# Fitting a nanobody to a charged and greasy surface on arsenate reductase

How do you cover a greasy patch that is surrounded by charge? Hydrophobic side chains benefit from being hidden from water, but a buried carboxylate pays a price unless it finds a partner. That is the problem at this site on arsenate reductase from Pseudomonadota, where leucines and isoleucine lie among acidic residues.

Here is the target: MITVYGIPNCDTVKKARKWLDERGVTYSFHDFKKGGLTPERAADWIAELGVEKVVNKRGTTWKKLDPAIQESVTDTTAPALLASHTSLVKRPVIDLGEIRLIGFDKSVQADLEALLD

And here is our starting nanobody: EVQLVESGGGVVQPGGSLRLSCAASGFSSSKLIMYWYRQAAGIERELIARILSSGSIYYVDSVKGRFTISRDNSENTMYLQMNSLRAEDTGLYYCAAPKGIGRNYPRRRYWGQGTLVTVSS

A model of the two together, with the target as the first chain:
């Protein structure tokens, strides 16, 4: 089962879903605002991809965090933070089962083409 | 036809190093997704490292910090630098690449023949 995590109004998420739809790929969509994110799932993503790949430090949600929290973000502390502030997760997360991809640039598209052949 | 060929296995002492190579041919992409697996006697093959087309890398905990995966895209060759080798690293090491996951997401791989690594005193 392929799962796309994100929010429906995000331009990058829309691009990813359109790309998959055009290729007849079946996936489920997980809306963070409706389904949330468990700390356990966030921890699994961080273990695989690293905190730097998973955490969005460019948005207003990150910038509004207490500086002490910003400085203390680690592989151990980030899961609970992401679960309580899902807008801090880079979008989309494309879960292919054994592999998670984040974002939808040309590199991610190339990975999907190789994996979906 | 798709081929994956491992080389660089051998016998080393504990604490030693080896560098494995995996040459890939017959693939249409110059930036392959590639895996290293290992198989100890009587145990199922286990994934130990993976590199995506993007360059994103994953290691299992038992090798993290000791093994380094890298890729030379111009030659379609993947490497596994293995340092601080231990007796439990002994096994047959395979490189692999995805064969396609389709809509059912099967875990199909193209496999090499394997290269034997023996860590013993």
């Amino acid at each position: 089962m392929i799962t796309v995590y994100g929010i429906p109004n995000c331009d990058t998420v829309k691009k990813a879903r359109k790309w998959l739809d055009e290729r007849g790929v079946t996936y489920s969509f997980h809306d963070f605002k409706k389904g949330g994110l468990t700390p356990e799932r966030a921890a699994d993503w961080i273990a695989e991809l690293g905190v730097e790949k998973v955490v969005n430090k460019r948005g207003t949600t990150w910038k509004k965090l207490d500086p002490a929290i910003q400085e203390s973000v680690t592989d151990t502390t980030a899961p609970a933070l992401l679960a309580s502030h899902t807008s801090l997760v880079k979008r989309p997360v494309i879960d292919l089962g054994e592999i998670r991809l984040i974002g939808f640039d040309k590199s991610v598209q190339a990975d999907l083409e190789a994996l979906l052949d | 036809e798709v081929q994956l060929v491992e080389s660089g296995g051998g016998v080393v002492q504990p604490g030693g190093s080896l560098r494995l190579s995996c040459a890939a041919s017959g693939f249409s992409s110059s930036k392959l997704i590639m895996y290293w697996y290992r198989q100890a006697a009587g145990i199922e093959r286990e994934l130990i490292a993976r590199i995506l087309s993007s360059g994103s890398i994953y290691y299992v905990d038992s090798v993290k910090g000791r093994f380094t995966i890298s890729r030379d895209n111009s030659e379609n060759t993947m490497y596994l630098q293995m340092n601080s080798l231990r007796a439990e690293d002994t096994g047959l090491y395979y490189c692999a690449a995805p064969k396609g996951i389709g809509r059912n997401y099967p875990r199909r791989r193209y496999w090499g023949q394997g290269t034997l690594v023996t860590v013993s005193s």

Numbering runs sequentially along each chain, with no antibody scheme. All the structures and outcomes here are computed, and none comes from an assay.

At the outset, the binder's CDR1 loop rests I33 against target A114 and L115. In CDR2, R50 forms a salt bridge with target E48, and S53 hydrogen-bonds to target D111. CDR3 lays P98 and I101 against target L115 and pairs R109 with target E98. We compare each candidate with the parent sequence, meaning the best design so far.

## I57T

We begin in CDR2, where binder I57 only grazes target E48. Swapping it for threonine is expected to enhance affinity, so T57 enters the parent sequence. The threonine makes the same marginal contact, which leaves the gain unexplained. Perhaps a polar group simply suits the rim of the interface better.

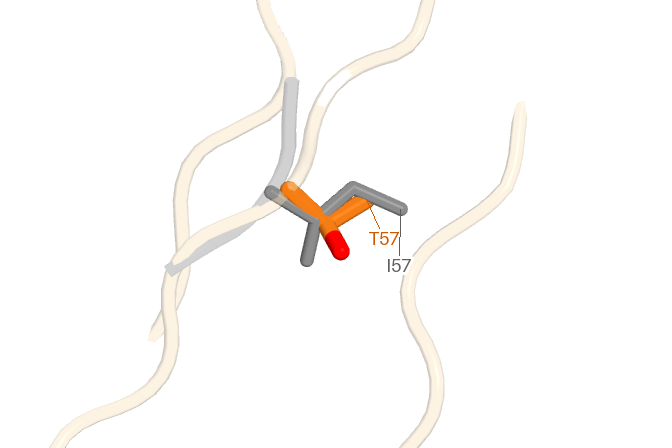
Close-up of I57T, with the old side chain gray and the new one orange; target residues, blue where shown, are too distant to be drawn. Each close-up shows one of several predicted models, with close polar atoms joined by dashes; the discussion ignores those that don't recur across predictions.

## S54G and Y58D

Binder S54, which brushes target S107, becomes glycine, and Y58, which leans on target E48, becomes aspartate. Predicted affinity falls, and we keep the parent sequence. This candidate has no reliable placement on the target, so we cannot read its contacts. Putting an acid where a ring once met a glutamate could cause repulsion, though glycine might also loosen the loop.

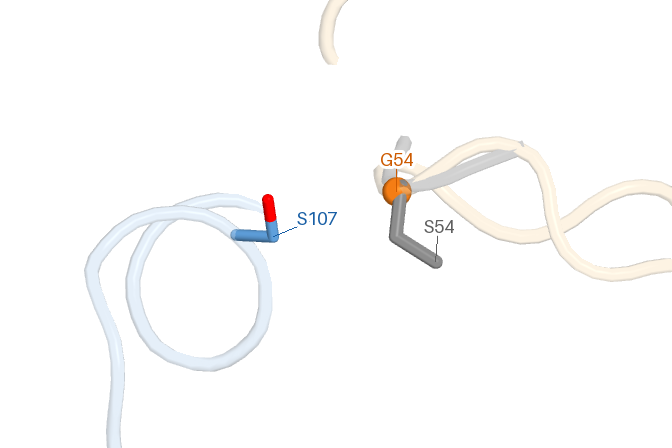
S54G near target S107, with the variant laid onto the earlier design's pose.

## S28T

Over in CDR1, S28 has no lasting contact with the target, and threonine adds a methyl group to it. Affinity is expected to stay about level, and the change is not kept. T28 finds no partner either. Binder I101 loses its packing against target L115, apparently at little cost.

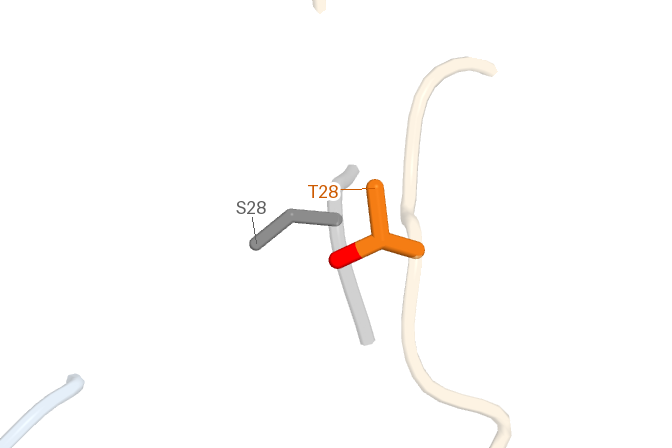
S28T, with no target residue near enough to draw.

## Y58N

Now we change binder Y58 alone, replacing the ring that lies against target E48 with asparagine. This is expected to reduce affinity, so tyrosine stays. The modelled complex becomes uncertain, and here we can attribute the loss to one position. Because asparagine is neutral, charge repulsion cannot be the whole story at 58. More likely, a short side chain cannot supply the tyrosine's packing surface.

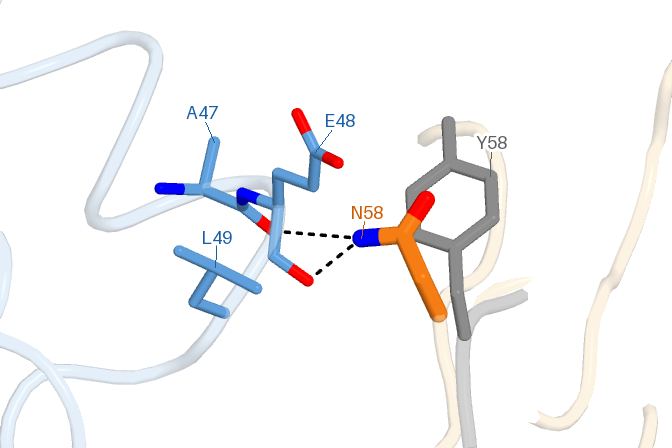
Y58N beside target A47, E48 and L49.

## S54M and R103F

This candidate puts methionine at binder S54, just in reach of target S107, and phenylalanine at R103, which hydrogen-bonds to the backbone of target R23. A large drop in affinity is predicted, and neither change survives. No trustworthy pose emerges. The phenylalanine side chain cannot donate a hydrogen bond, and methionine may be too greasy for its surroundings, so either could be responsible.

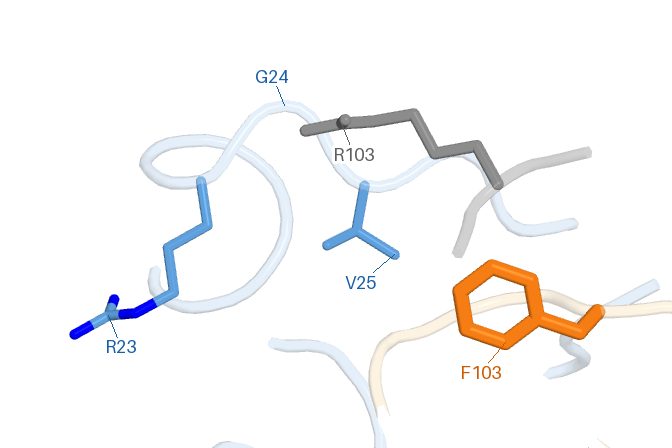
R103F near target R23, G24 and V25, with the variant overlaid on the earlier pose.

## K99R and R107D

In CDR3, K99 skims target D117 and becomes arginine. Binder R107, which packs against target E98 and forms a salt bridge with it, has its charge reversed to aspartate. The pair is expected to leave affinity essentially unchanged, and the parent sequence stands.

Neither new residue holds a steady contact, while binder I33 gains packing on target A114. The R107 bridge therefore looks dispensable in this setting, perhaps because an exposed ion pair gains little over being solvated.

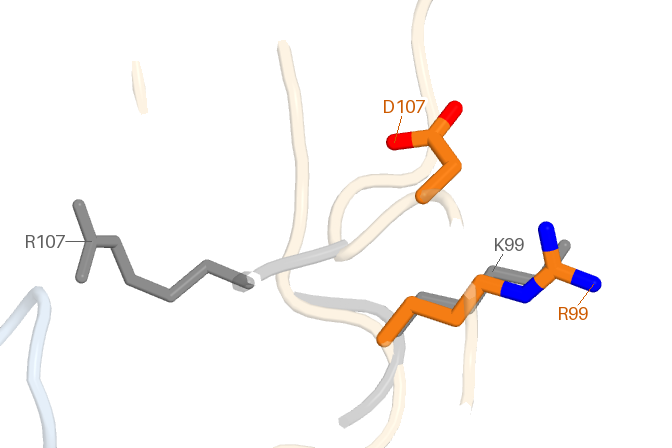
R107D and K99R, with the old binder laid onto the new pose and no target residue close enough to draw.

## S53H and S54L

Binder S53 hydrogen-bonds to target D111 through both its backbone and its hydroxyl, while S54 lightly touches target S107. They become histidine and leucine. Expected affinity drops sharply, and we discard both changes. With no dependable pose, we can only infer the cause: histidine removes a hydroxyl well suited to the carboxylate, and two bulkier neighbours may crowd the target helix.

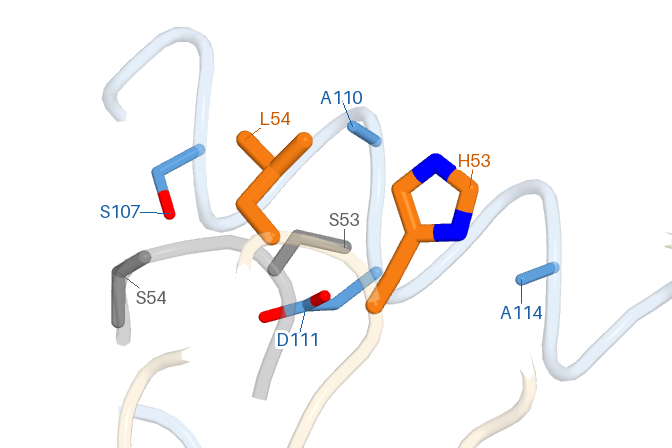
S53H and S54L with target S107, A110, D111 and A114.

## I33V and Y58W

Here one side chain shrinks and another grows. Binder I33, nestled against target D111 and L115, becomes valine, and Y58, against target E48, becomes tryptophan. Together they are expected to reduce affinity and are left behind. The binder's placement is again unclear. Valine may leave a gap or tryptophan may not fit, so preserving chemical class seems insufficient for at least one of these positions.

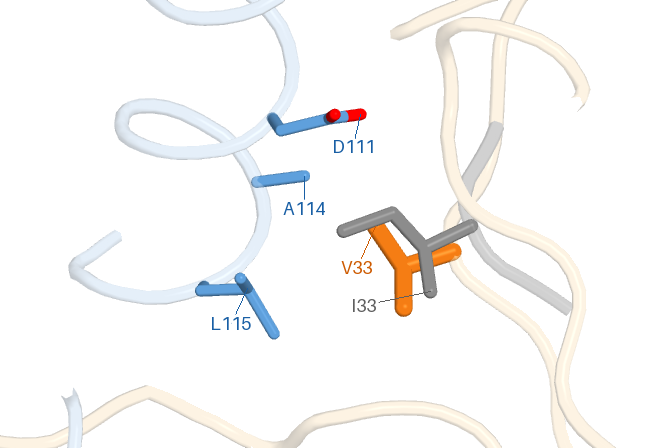
I33V with target D111, A114 and L115.

## L32R and S54D

Next we introduce two charges. Binder L32, with no stable target contact, becomes arginine, and S54, at the fringe of target S107, becomes aspartate. The prediction is enhanced affinity, and both changes join the parent sequence.

D54 now forms a salt bridge with target K53, while R32 just reaches target A114. Elsewhere, binder L52 gains packing on target L101, S53 bonds to the backbone of target S107, and R103 settles against target G24, although I101 stops packing on target L115. The new ion pair is an attractive explanation, but we cannot separate it from the effect of R32.

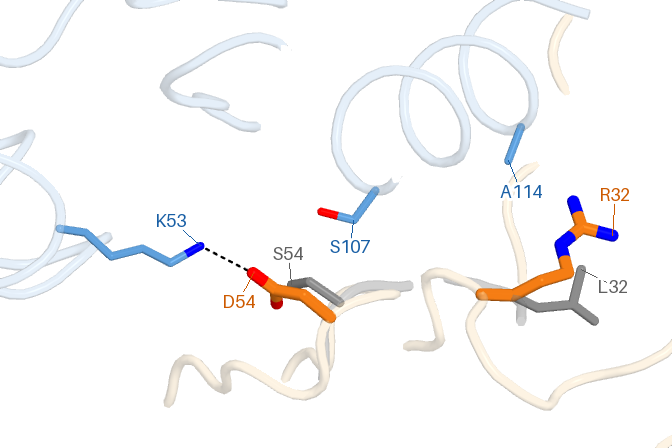
S54D and L32R with target K53, S107 and A114.

## P98V and G102V

Two CDR3 residues become valine: P98, which sits against target A114 and L115, and G102, which shares a backbone hydrogen bond with target L116. This candidate is expected to reduce affinity greatly, so it goes no further. It yields no convincing pose. Proline restricts a backbone and glycine permits unusual turns, so either replacement could distort the shape that presents this loop to the target.

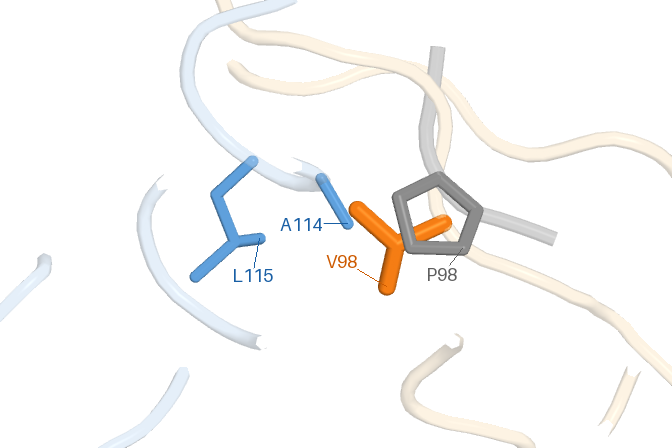
P98V beside target A114 and L115.

## D54E and Y105F

We lengthen binder D54, the partner of target K53, to glutamate. We also remove the hydroxyl from binder Y105, which packs against target L96, E98 and L115 and hydrogen-bonds to that E98. Modelled affinity is much reduced, and the parent sequence is retained.

E54 keeps the salt bridge and adds packing on target S107, but F105 has no persistent contact. Binder I101 gains contacts with target L115 and L116, and R107 bonds to the backbone of target L96, without making up the loss. Disengagement of the ring may be the cause, though the longer acid could also contribute.

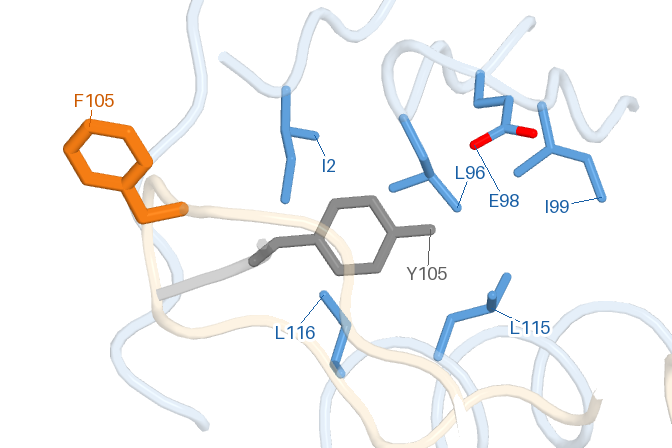
Y105F with target I2, L96, E98, I99, L115 and L116.

## I33D

What happens if binder I33, lying against target D111 and L115, becomes aspartate? Affinity is expected to fall steeply, and isoleucine remains. No well-defined complex is predicted, but the chemistry suggests a reason. This single change removes hydrophobic surface next to a leucine and puts a negative charge beside another carboxylate.

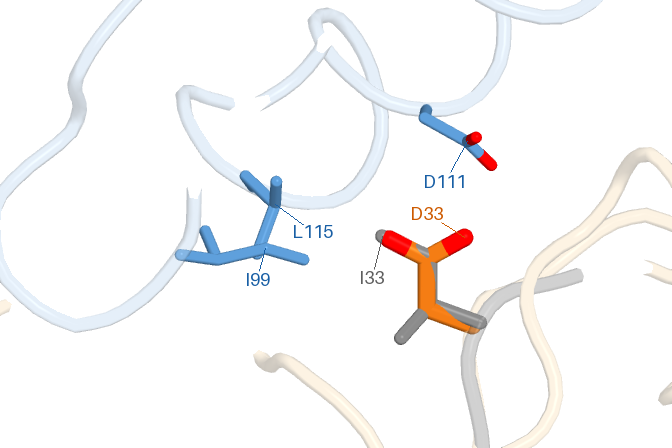
I33D near target I99, D111 and L115, with the variant placed on the earlier pose.

## I101A

In the current parent sequence, binder I101 makes only glancing contact with target L116 and D117. Trimming it to alanine is expected to enhance affinity, and we carry A101 forward.

The alanine just brushes target L115, and binder Y105 loses both its hydrogen bond and its packing with target E98. These contacts do not account for the gain, though the loop may benefit from shedding poorly used bulk. We also learn that the Y105 hydrogen bond appears not to be essential.

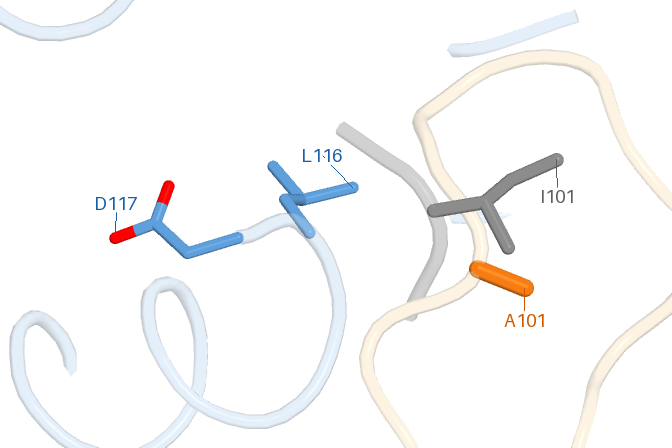
I101A near target L116 and D117.

## D54E and R109I

This candidate alters two salt bridges. Binder D54, paired with target K53, becomes glutamate, and R109, paired with target E98, becomes isoleucine. The result is a severe reduction in predicted affinity, and neither change is adopted.

The binder shifts. E54 has no steady partner, and I109 merely packs against target E98. Binder R50 loses its hold on target E48 and I99, and L52 leaves target L101, while binder I33, Y35 and Y37 pick up contacts. The original bridges may help set the orientation. Both candidates containing E54 fare badly, but neither tests it alone.

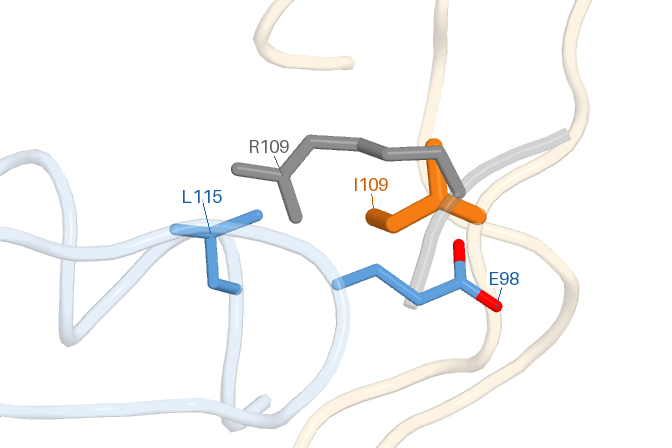
R109I with target E98 and L115, the old binder overlaid on the new pose.

## I33V and L52F

Binder I33, against target D111 and L115, again becomes valine, now with phenylalanine replacing L52, which rests on target L101. We expect much weaker affinity from this pair and set it aside.

V33 still meets target L115 and makes a backbone hydrogen bond to target D111, and F52 still meets target L101. However, the pose moves, and binder R107 parts from target E98. Since losing that bridge was tolerated earlier, a poorer fit at 33, 52 or both seems the likelier cause.

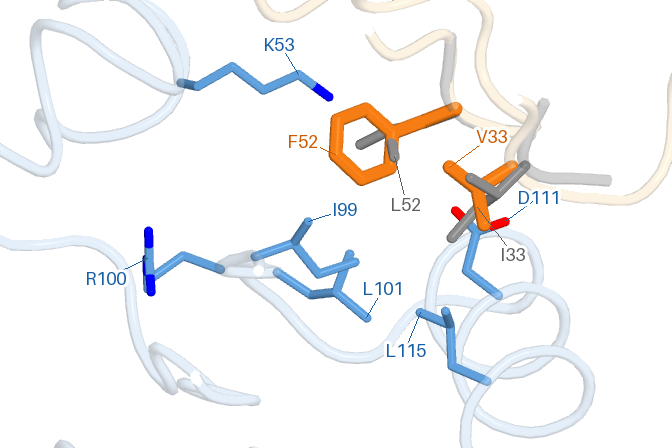
L52F and I33V with target K53, I99, R100, L101, D111 and L115.

## S30N and G55D

Neither S30 in CDR1 nor G55 in CDR2 holds a steady contact with the target. Changing them to asparagine and aspartate is expected to enhance affinity, and both are kept. The new residues have no regular partners either, so direct contacts offer no explanation. Loop shape or longer-range electrostatics might be involved.

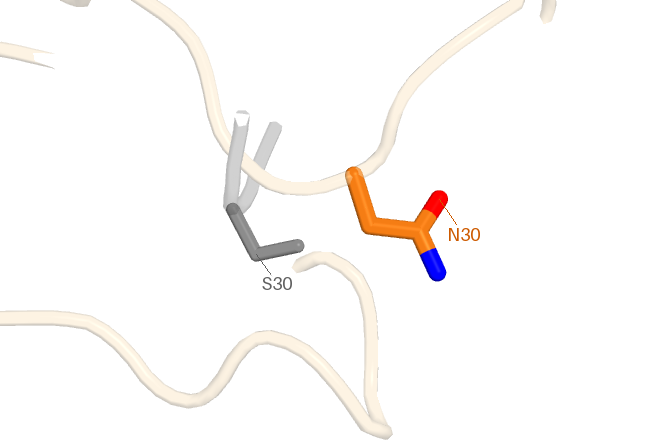
S30N, with the old binder laid onto the new pose and no target residue within drawing range.

## What this target wants

The best design overall carries S30N, L32R, S54D, G55D, I57T and I101A, and it is expected to have far higher affinity than the starting nanobody.

Its sequence is: EVQLVESGGGVVQPGGSLRLSCAASGFSSNKRIMYWYRQAAGIERELIARILSDDSTYYVDSVKGRFTISRDNSENTMYLQMNSLRAEDTGLYYCAAPKGAGRNYPRRRYWGQGTLVTVSS

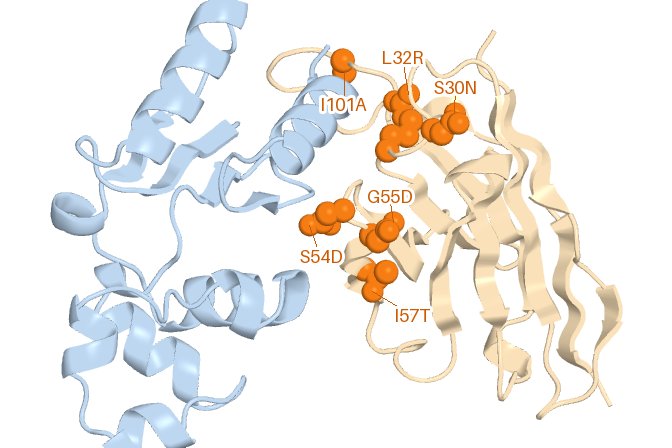
The whole final complex, with the target pale blue, the binder pale orange and side chains that differ from the start as orange spheres.

The predictions favor hydrophobic packing flanked by matched charges. In the confidently modelled final complex, binder I33 and P98 cover target L115, L52 meets target L101, and Y58 lies against target E48. Around them, binder R50, D54 and R109 pair with target E48, K53 and E98, respectively.

They also favor small residues where the loops hydrogen-bond to the target. Binder S53 engages target D111 and the S107 backbone, S56 reaches target K53, and G102 bonds to the backbone of target L116. The longer binder R103 reaches the target loop at G24 and V25. At the margins, the binder does better with threonine at 57 and alanine at 101 than with isoleucine.

The clearest things to avoid, on these predictions, are aspartate at binder position 33 and a short polar residue at 58. Paired changes argue more tentatively against enlarging 52, 53 or 54 beyond their final side chains, replacing P98 and G102 with valine, or making 103, 105 and 109 more hydrophobic. Whether any of these designs really binds remains a question for experiment.